# Fitting a nanobody to a DED domain

How can a binder cover an oily patch while satisfying the charges around it? The site on this target, a DED domain-containing protein from Bdelloidea, is mostly helical and mixes phenylalanine, leucine and isoleucine with aspartate and arginine.

Target sequence: MDQNSLRLRTLLIDIGDKLSNDDRITLGFLLADDVPRRDLDTIARDKRTSMNIIWETLINRQKITPENVDYLILRLENIRRMDLVRQLKQYSSTVKSGNPVVKSSTSSDLFNRIDP

Starting nanobody (VHH): EVQVVESGGGLVQPGGSLRLSCAASGFTSSSYLKAMGWYRQAPGNQHERVAIIARDGSTEYPDSVKGRFTISRDNAKNTGYLQMNSLKSEDTAVYYCAAIIKRGRRSMYWGQGTQVTVSS

The two are predicted to dock like this:
Amino acid sequence: MDQNSLRLRTLLIDIGDKLSNDDRITLGFLLADDVPRRDLDTIARDKRTSMNIIWETLINRQKITPENVDYLILRLENIRRMDLVRQLKQYSSTVKSGNPVVKSSTSSDLFNRIDP
Amino acid sequence: EVQVVESGGGLVQPGGSLRLSCAASGFTSSSYLKAMGWYRQAPGNQHERVAIIARDGSTEYPDSVKGRFTISRDNAKNTGYLQMNSLKSEDTAVYYCAAIIKRGRRSMYWGQGTQVTVSS
């Protein structure tokens, strides 16, 4: 598992731990097109069940990737968990700041000259 | 332009009943209205789900209201209802309706809230 995938999964565990049971049910209704009914029913029936089954489904279906968590941001906004939205936006900003900007020309060139 | 409007709140004595209404509008087909729910918030608390009903009629309630509250919907009118019976002082809150609309992606729209006060 690469470093960015581990960062994403660690973040999702923390997000899931902060969701109330009411949040989980409400979020489940927003996920119904993208998560099998069986998995949604599981988190609804057993309030102690981890959200990880949902997160892994969304990752496997590429709704959430290390580079793009907008899918989840929009749904957390919809259920008014703006604290979690802020946490995800901070993560997203960190991931994008690690990528070179299109007009930043010199740092990538220097790295390539040093390490080829 | 999706709008969600609650009504029916008020003051009631413990043991009493109220019926809340929620009208959803601003979409062209009632089939887009996939679910409706009721949430409540007392000062200083996070909002709590009170009831949700899917388009197929399936419902979910937390243990705190199960057996006392009943959600229903009229799909022809895009309207939901919350019948609240055997009200207790701990049911005092602002009650919000929410509608889950799918036009491409699913989105949730919230009303402005209606006050319910249960007091002797």
């Amino acid at each position: 598992m690469d470093q960015n995938s581990l960062r994403l999964r660690t973040l999702l565990i923390d997000i899931g731990d902060k969701l109330s049971n009411d949040d989980r049910i409400t979020l489940g209704f927003l996920l119904a097109d993208d998560v099998p009914r069986r998995d949604l029913d599981t988190i609804a029936r057993d309030k102690r069940t981890s959200m990880n089954i949902i997160w892994e489904t969304l990752i496997n279906r590429q709704k959430i990737t290390p580079e793009n968590v907008d899918y989840l941001i929009l749904r957390l906004e919809n259920i008014r968990r703006m604290d979690l939205v802020r946490q995800l936006k901070q993560y997203s900003s960190t991931v994008k700041s690690g990528n070179p900007v299109v007009k930043s020309s010199t740092s990538s060139d220097l790295f390539n000259r040093i390490d080829p | 332009e999706v709008q969600v409007v609650e009504s029916g709140g008020g003051l009631v004595q413990p043991g009493g009943s109220l019926r809340l209404s929620c009208a959803a509008s601003g979409f062209t087909s009632s089939s887009y209205l996939k679910a409706m729910g009721w949430y409540r918030q007392a000062p200083g608390n996070q909002h709590e789900r009170v009831a949700i009903i899917a388009r197929d009629g399936s419902t979910e309630y937390p243990d705190s209201v199960k057996g006392r509250f009943t959600i229903s919907r009229d799909n022809a009118k895009n309207t939901g209802y919350l019948q609240m019976n055997s009200l207790k002082s701990e049911d005092t809150a602002v009650y919000y309706c929410a509608a889950i609309i799918k036009r491409g992606r699913r989105s949730m729209y919230w009303g402005q809230g209606t006050q319910v006060t249960v007091s002797s």

All structures and binding changes here come from computer prediction, not measurement. Each mutant is made from, and compared with, the working design, the best so far. Numbering is sequential along each chain, and residues belong to the binder unless identified as the target's.

## 1. Ser107 to His

Problem: How does swapping Ser107 to His in CDR3 affect recognition of the target?

Solution: Predicted recognition suffers, so serine stays. It only grazes target Leu30 and Asn78, and the histidine mutant has no reliable pose to explain the decline.

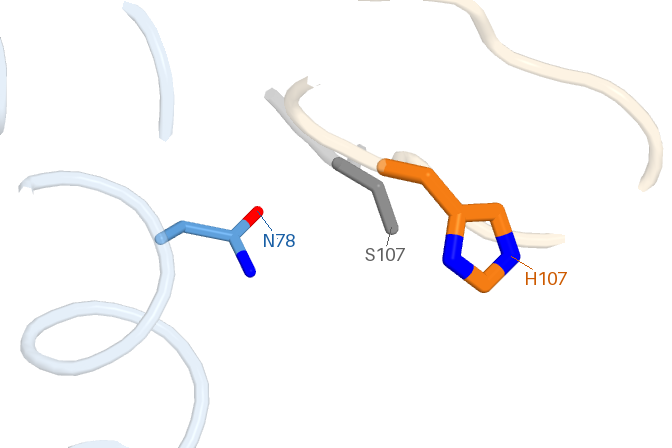
Ser107 (gray) to His (orange) near target Asn78 (blue), with the mutant laid onto the earlier pose. Only one of the repeated predictions is pictured each time, with dashes for its possible hydrogen bonds; the discussion ignores those that don't recur across predictions.

## 2. Glu60 to His

Problem: Is Glu60 to His in CDR2 a swap I'd regret ordering?

Solution: No, predicted binding improves greatly, and this becomes the working design. Glutamate has no steady partner, whereas histidine packs against target Ile25 and Phe29. A ring probably suits this oily surface better than a carboxylate does. Elsewhere, Asp56 gains a salt bridge to target Arg37, and Arg106 a hydrogen bond to the backbone of target Phe29.

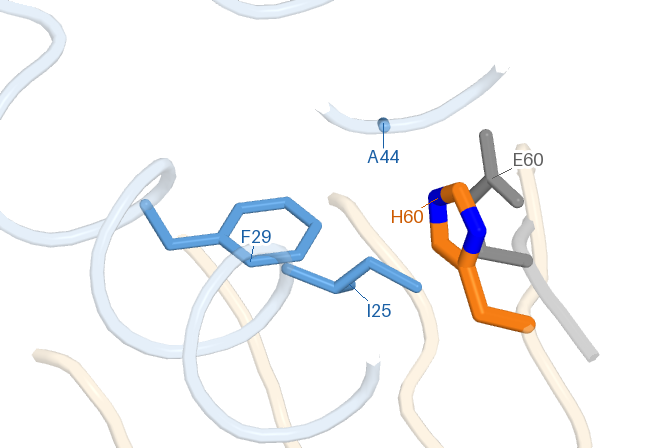
Glu60 to His, with target Ile25, Phe29 and Ala44.

## 3. Ala54 to Gly, Ser107 to Leu

Problem: Ala54 to Gly in CDR2 with Ser107 to Leu in CDR3: keep, cut or indifferent?

Solution: Keep; modelled binding improves, and both swaps join the working design. Leucine reaches target Leu74, a hydrophobic pairing that serine lacks. Glycine gives up most of alanine's contact with target Phe29, while Ile52 gains contact with target Thr26. Neither swap can take sole credit.

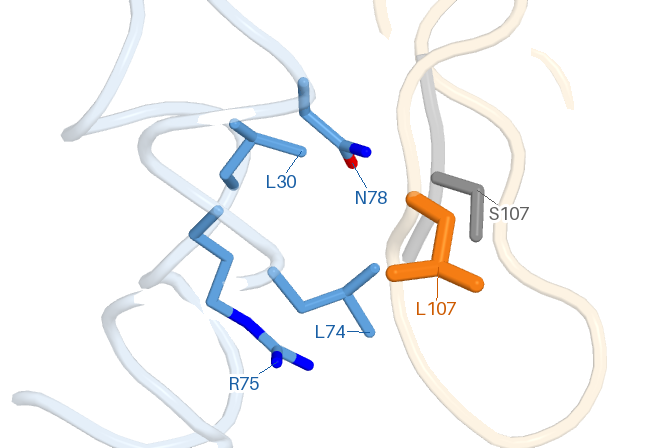
Ser107 to Leu, with target Leu30, Leu74, Arg75 and Asn78.

## 4. Arg105 to Gly

Problem: Does Arg105 to Gly in CDR3 tighten the predicted grip?

Solution: Seemingly yes, and the swap is carried forward. Neither residue makes much contact, but neighbouring Arg106 gains a backbone hydrogen bond to target Arg75. Glycine's flexibility may let the loop settle there, although Tyr39 and Met108 lose their contacts with target Thr26.

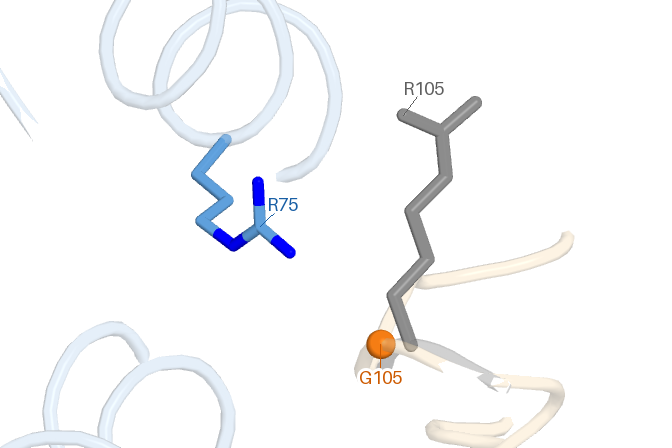
Arg105 to Gly near target Arg75, with the old binder laid onto the new pose.

## 5. Asp56 to Leu, Arg106 to Gly

Problem: Should I expect Asp56 to Leu in CDR2 with Arg106 to Gly in CDR3 to leave binding intact?

Solution: Expect a large change for the worse. Leucine loses the salt bridge to target Arg37. Glycine keeps the backbone bond to target Arg75 but loses the bridge to target Asp33 and the packing against target Leu30. Losing either charge pair could contribute.

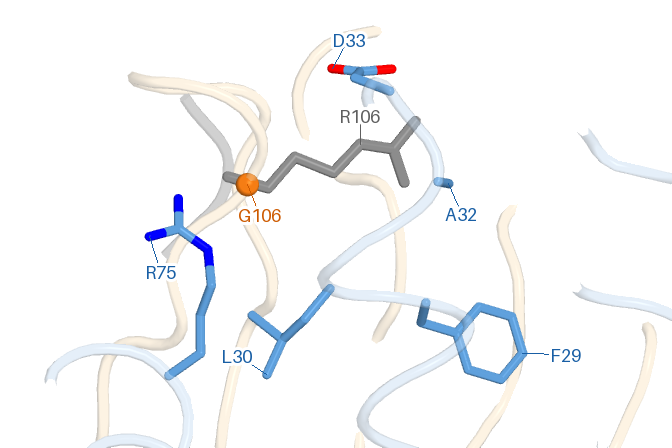
Arg106 to Gly, with target Phe29, Leu30, Asp33 and Arg75.

## 6. Lys102 to Arg

Problem: What does Lys102 to Arg in CDR3 do to recognition?

Solution: Predicted recognition looks essentially the same, and lysine stays. Both side chains lie against target Asp33 and form a salt bridge with it, suggesting that either positive group serves.

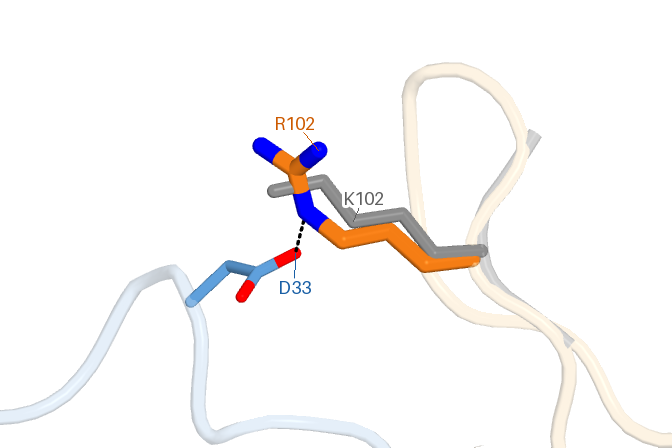
Lys102 to Arg beside target Asp33.

## 7. Gly105 to Arg, Leu107 to Thr

Problem: Would I regret ordering Gly105 to Arg with Leu107 to Thr, both in CDR3?

Solution: Probably; computed binding gets worse. The shorter threonine loses target Leu74, and the restored arginine packs there instead. Arg106 also loses its backbone bond to target Arg75. This fits the preference for glycine in mutant 4, though threonine may share the blame.

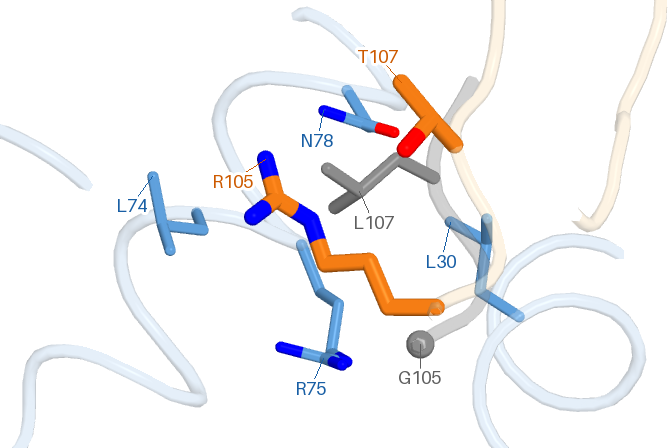
Gly105 to Arg and Leu107 to Thr, with target Leu30, Leu74, Arg75 and Asn78.

## 8. Ile100 to Tyr, Leu107 to Glu

Problem: What is the call on Ile100 to Tyr with Leu107 to Glu in CDR3: keep, cut or indifferent?

Solution: Cut; predicted binding worsens sharply. In the working design, Ile100 covers target Phe29 and Leu30, and Leu107 meets target Leu74. Extra bulk and charge may suit these oily spots poorly, but the mutant cannot be placed reliably enough to tell.

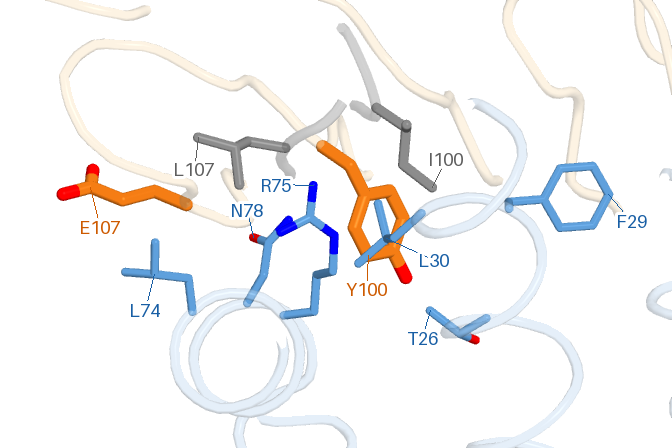
Ile100 to Tyr and Leu107 to Glu, with target Phe29, Leu30 and Leu74.

## 9. Arg106 to Ser

Problem: Is the CDR3 mutant Arg106 to Ser predicted to hold on more tightly?

Solution: Seemingly not; its modelled grip loosens greatly. Serine still touches target Leu30 and hydrogen-bonds to target Asp33 and Arg75. It loses the salt bridge to target Asp33 and the bond to the backbone of target Phe29, so a short, neutral side chain appears a poor substitute for arginine's charge and reach.

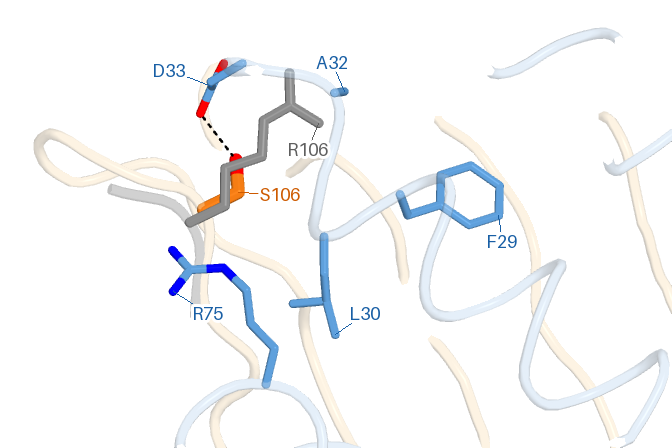
Arg106 to Ser, with target Phe29, Leu30, Asp33 and Arg75.

## 10. Leu107 to Asn

Problem: Should Leu107 to Asn in CDR3 leave binding intact, or change it?

Solution: Predicted binding changes for the worse. Asparagine, similar in size but polar, merely brushes target Leu74, and Arg106 loses its backbone bond to target Arg75. This single swap suggests that leucine's hydrophobic packing matters in its own right.

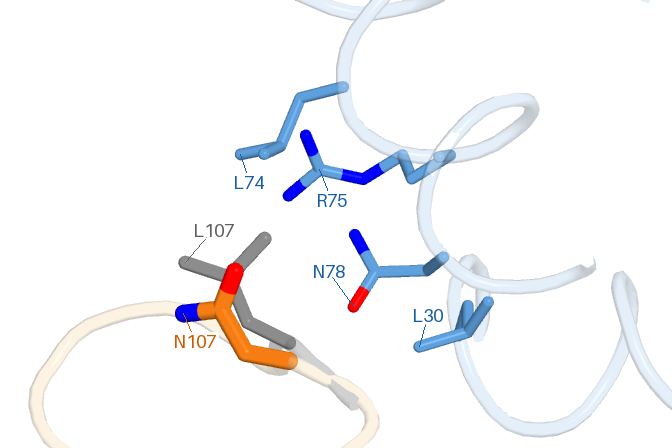
Leu107 to Asn, with target Leu30, Leu74, Arg75 and Asn78.

## 11. Ile100 to Val

Problem: Can you help me understand how Ile100 to Val in CDR3 affects recognition?

Solution: Computed recognition is about the same, so isoleucine stays. Valine is one carbon smaller yet still rests on target Phe29 and Leu30. Either compact, branched side chain seems to fit.

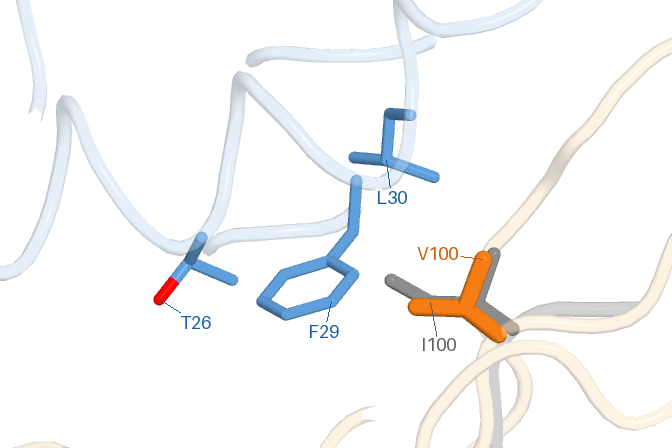
Ile100 to Val, with target Thr26, Phe29 and Leu30.

## 12. Arg106 to Leu, Met108 to Val

Problem: Is Arg106 to Leu with Met108 to Val in CDR3 an order I'd regret?

Solution: Probably; predicted binding gets far worse. Leucine packs against target Leu30, Ala32 and Asp33 but cannot form arginine's salt bridge. Valine preserves methionine's packing and backbone bond with target Asn78. Mutant 9 makes the lost arginine a likely cause, while valine's own effect is unknown.

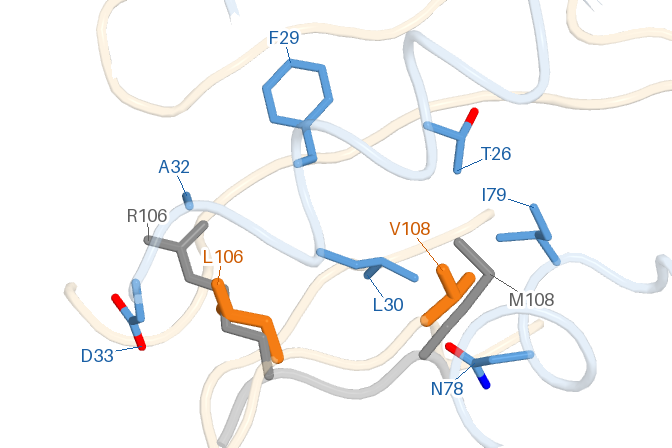
Arg106 to Leu and Met108 to Val, with target Leu30, Ala32, Asp33 and Asn78.

## 13. Ile52 to Arg

Problem: Keep, cut or indifferent on Ile52 to Arg in CDR2?

Solution: Cut; modelled binding falls steeply. Isoleucine sits against target Thr26 and Phe29. Arginine keeps the latter contact and gains a salt bridge to target Asp22, but the pose shifts and His60 leaves target Ile25 and Phe29. The new charge pair apparently cannot repay the lost packing.

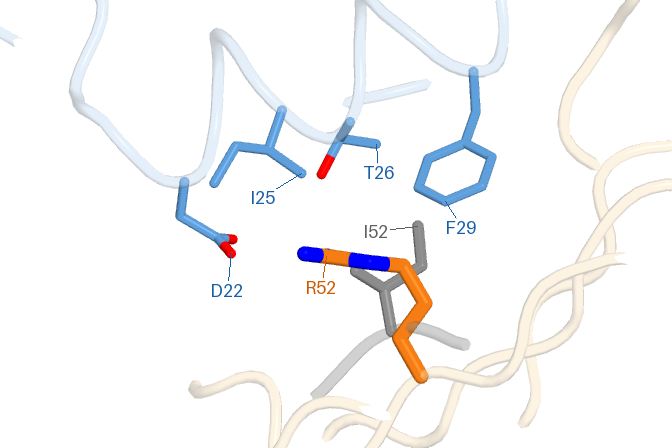
Ile52 to Arg, with target Asp22, Ile25, Thr26 and Phe29.

## 14. Arg106 to Pro

Problem: Does Arg106 to Pro in CDR3 give a tighter predicted hold?

Solution: Seemingly not; the computed hold is much weaker. Proline still touches target Leu30 and Asp33, but arginine's salt bridge and hydrogen bonds vanish. Proline has neither a charge nor a backbone NH, and its rigid ring may also strain the loop.

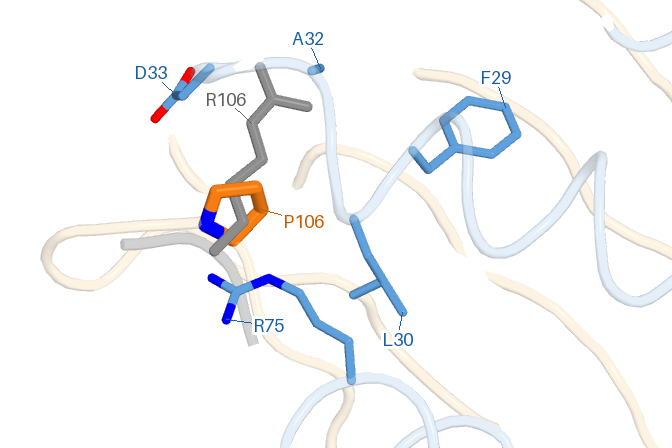
Arg106 to Pro, with target Phe29, Leu30, Asp33 and Arg75.

## 15. Ile52 to Tyr, Gly54 to Leu

Problem: Should I expect Ile52 to Tyr with Gly54 to Leu in CDR2 to change binding?

Solution: Yes, expect it to be far worse. Tyrosine keeps target Phe29 but loses target Thr26, and leucine, like glycine, only skims target Phe29. Ala35 loses that same ring, and His60 loses target Ile25. Crowding is plausible, though either swap could cause it.

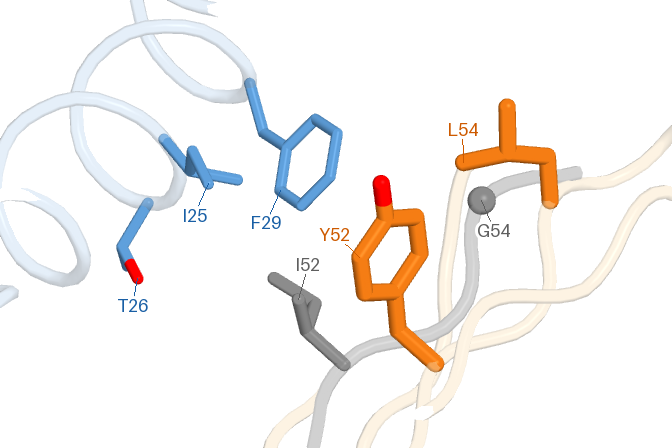
Ile52 to Tyr and Gly54 to Leu, with target Ile25, Thr26 and Phe29.

## 16. Ile100 to Trp

Problem: What effect does Ile100 to Trp in CDR3 have on recognition?

Solution: Predicted recognition suffers badly. Tryptophan retains contact with target Leu30 but not target Phe29. The pose shifts, taking Ala35 off target Phe29 and Ile52 off target Thr26. The double ring is probably too large for this space.

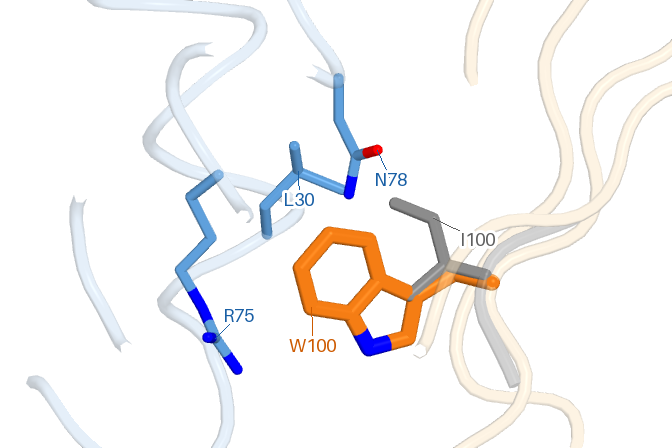
Ile100 to Trp near target Leu30, Arg75 and Asn78, with the old binder laid onto the new pose.

## What this target wants

The best design is mutant 4, which carries Ala54 to Gly, Glu60 to His, Arg105 to Gly and Ser107 to Leu. Its predicted binding is far better than the starting nanobody's, and its interface is modelled with confidence.

Final sequence: EVQVVESGGGLVQPGGSLRLSCAASGFTSSSYLKAMGWYRQAPGNQHERVAIIGRDGSTHYPDSVKGRFTISRDNAKNTGYLQMNSLKSEDTAVYYCAAIIKRGGRLMYWGQGTQVTVSS

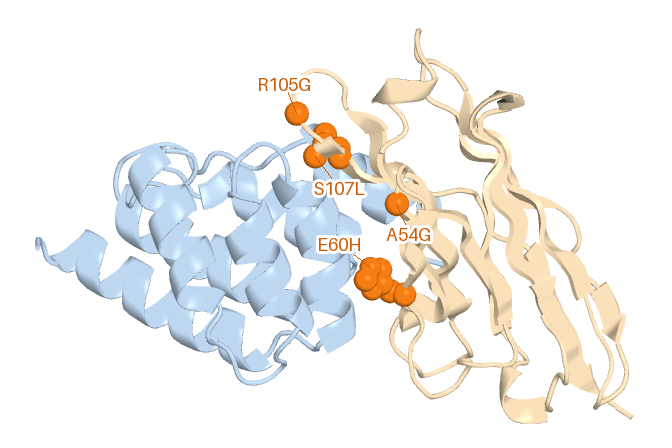
The final complex, with the target pale blue, the binder pale orange and side chains that differ from the start as orange spheres.

The predictions favor compact packing around target Phe29 and Leu30, supplied by Ala35, Ile52, His60 and isoleucine or valine at position 100. They also favor hydrophobic Leu107 against target Leu74, with a flexible glycine at 105.

At the charged edge, they strongly favor Arg106, which combines packing and hydrogen bonds with a salt bridge to target Asp33. Lysine or arginine at 102 pairs with the same aspartate. Asp56 meets target Arg37, framework Arg49 meets target Asp22, and Met108 and framework Trp110 bond to target Asn78, although no mutant isolates their contributions.

The predictions argue against uncharged replacements for Arg106, polar residues at 107, large aromatics at 100 and added bulk or charge around 52. On this surface, a new salt bridge seems to be a poor trade if it disturbs the packing around target Phe29.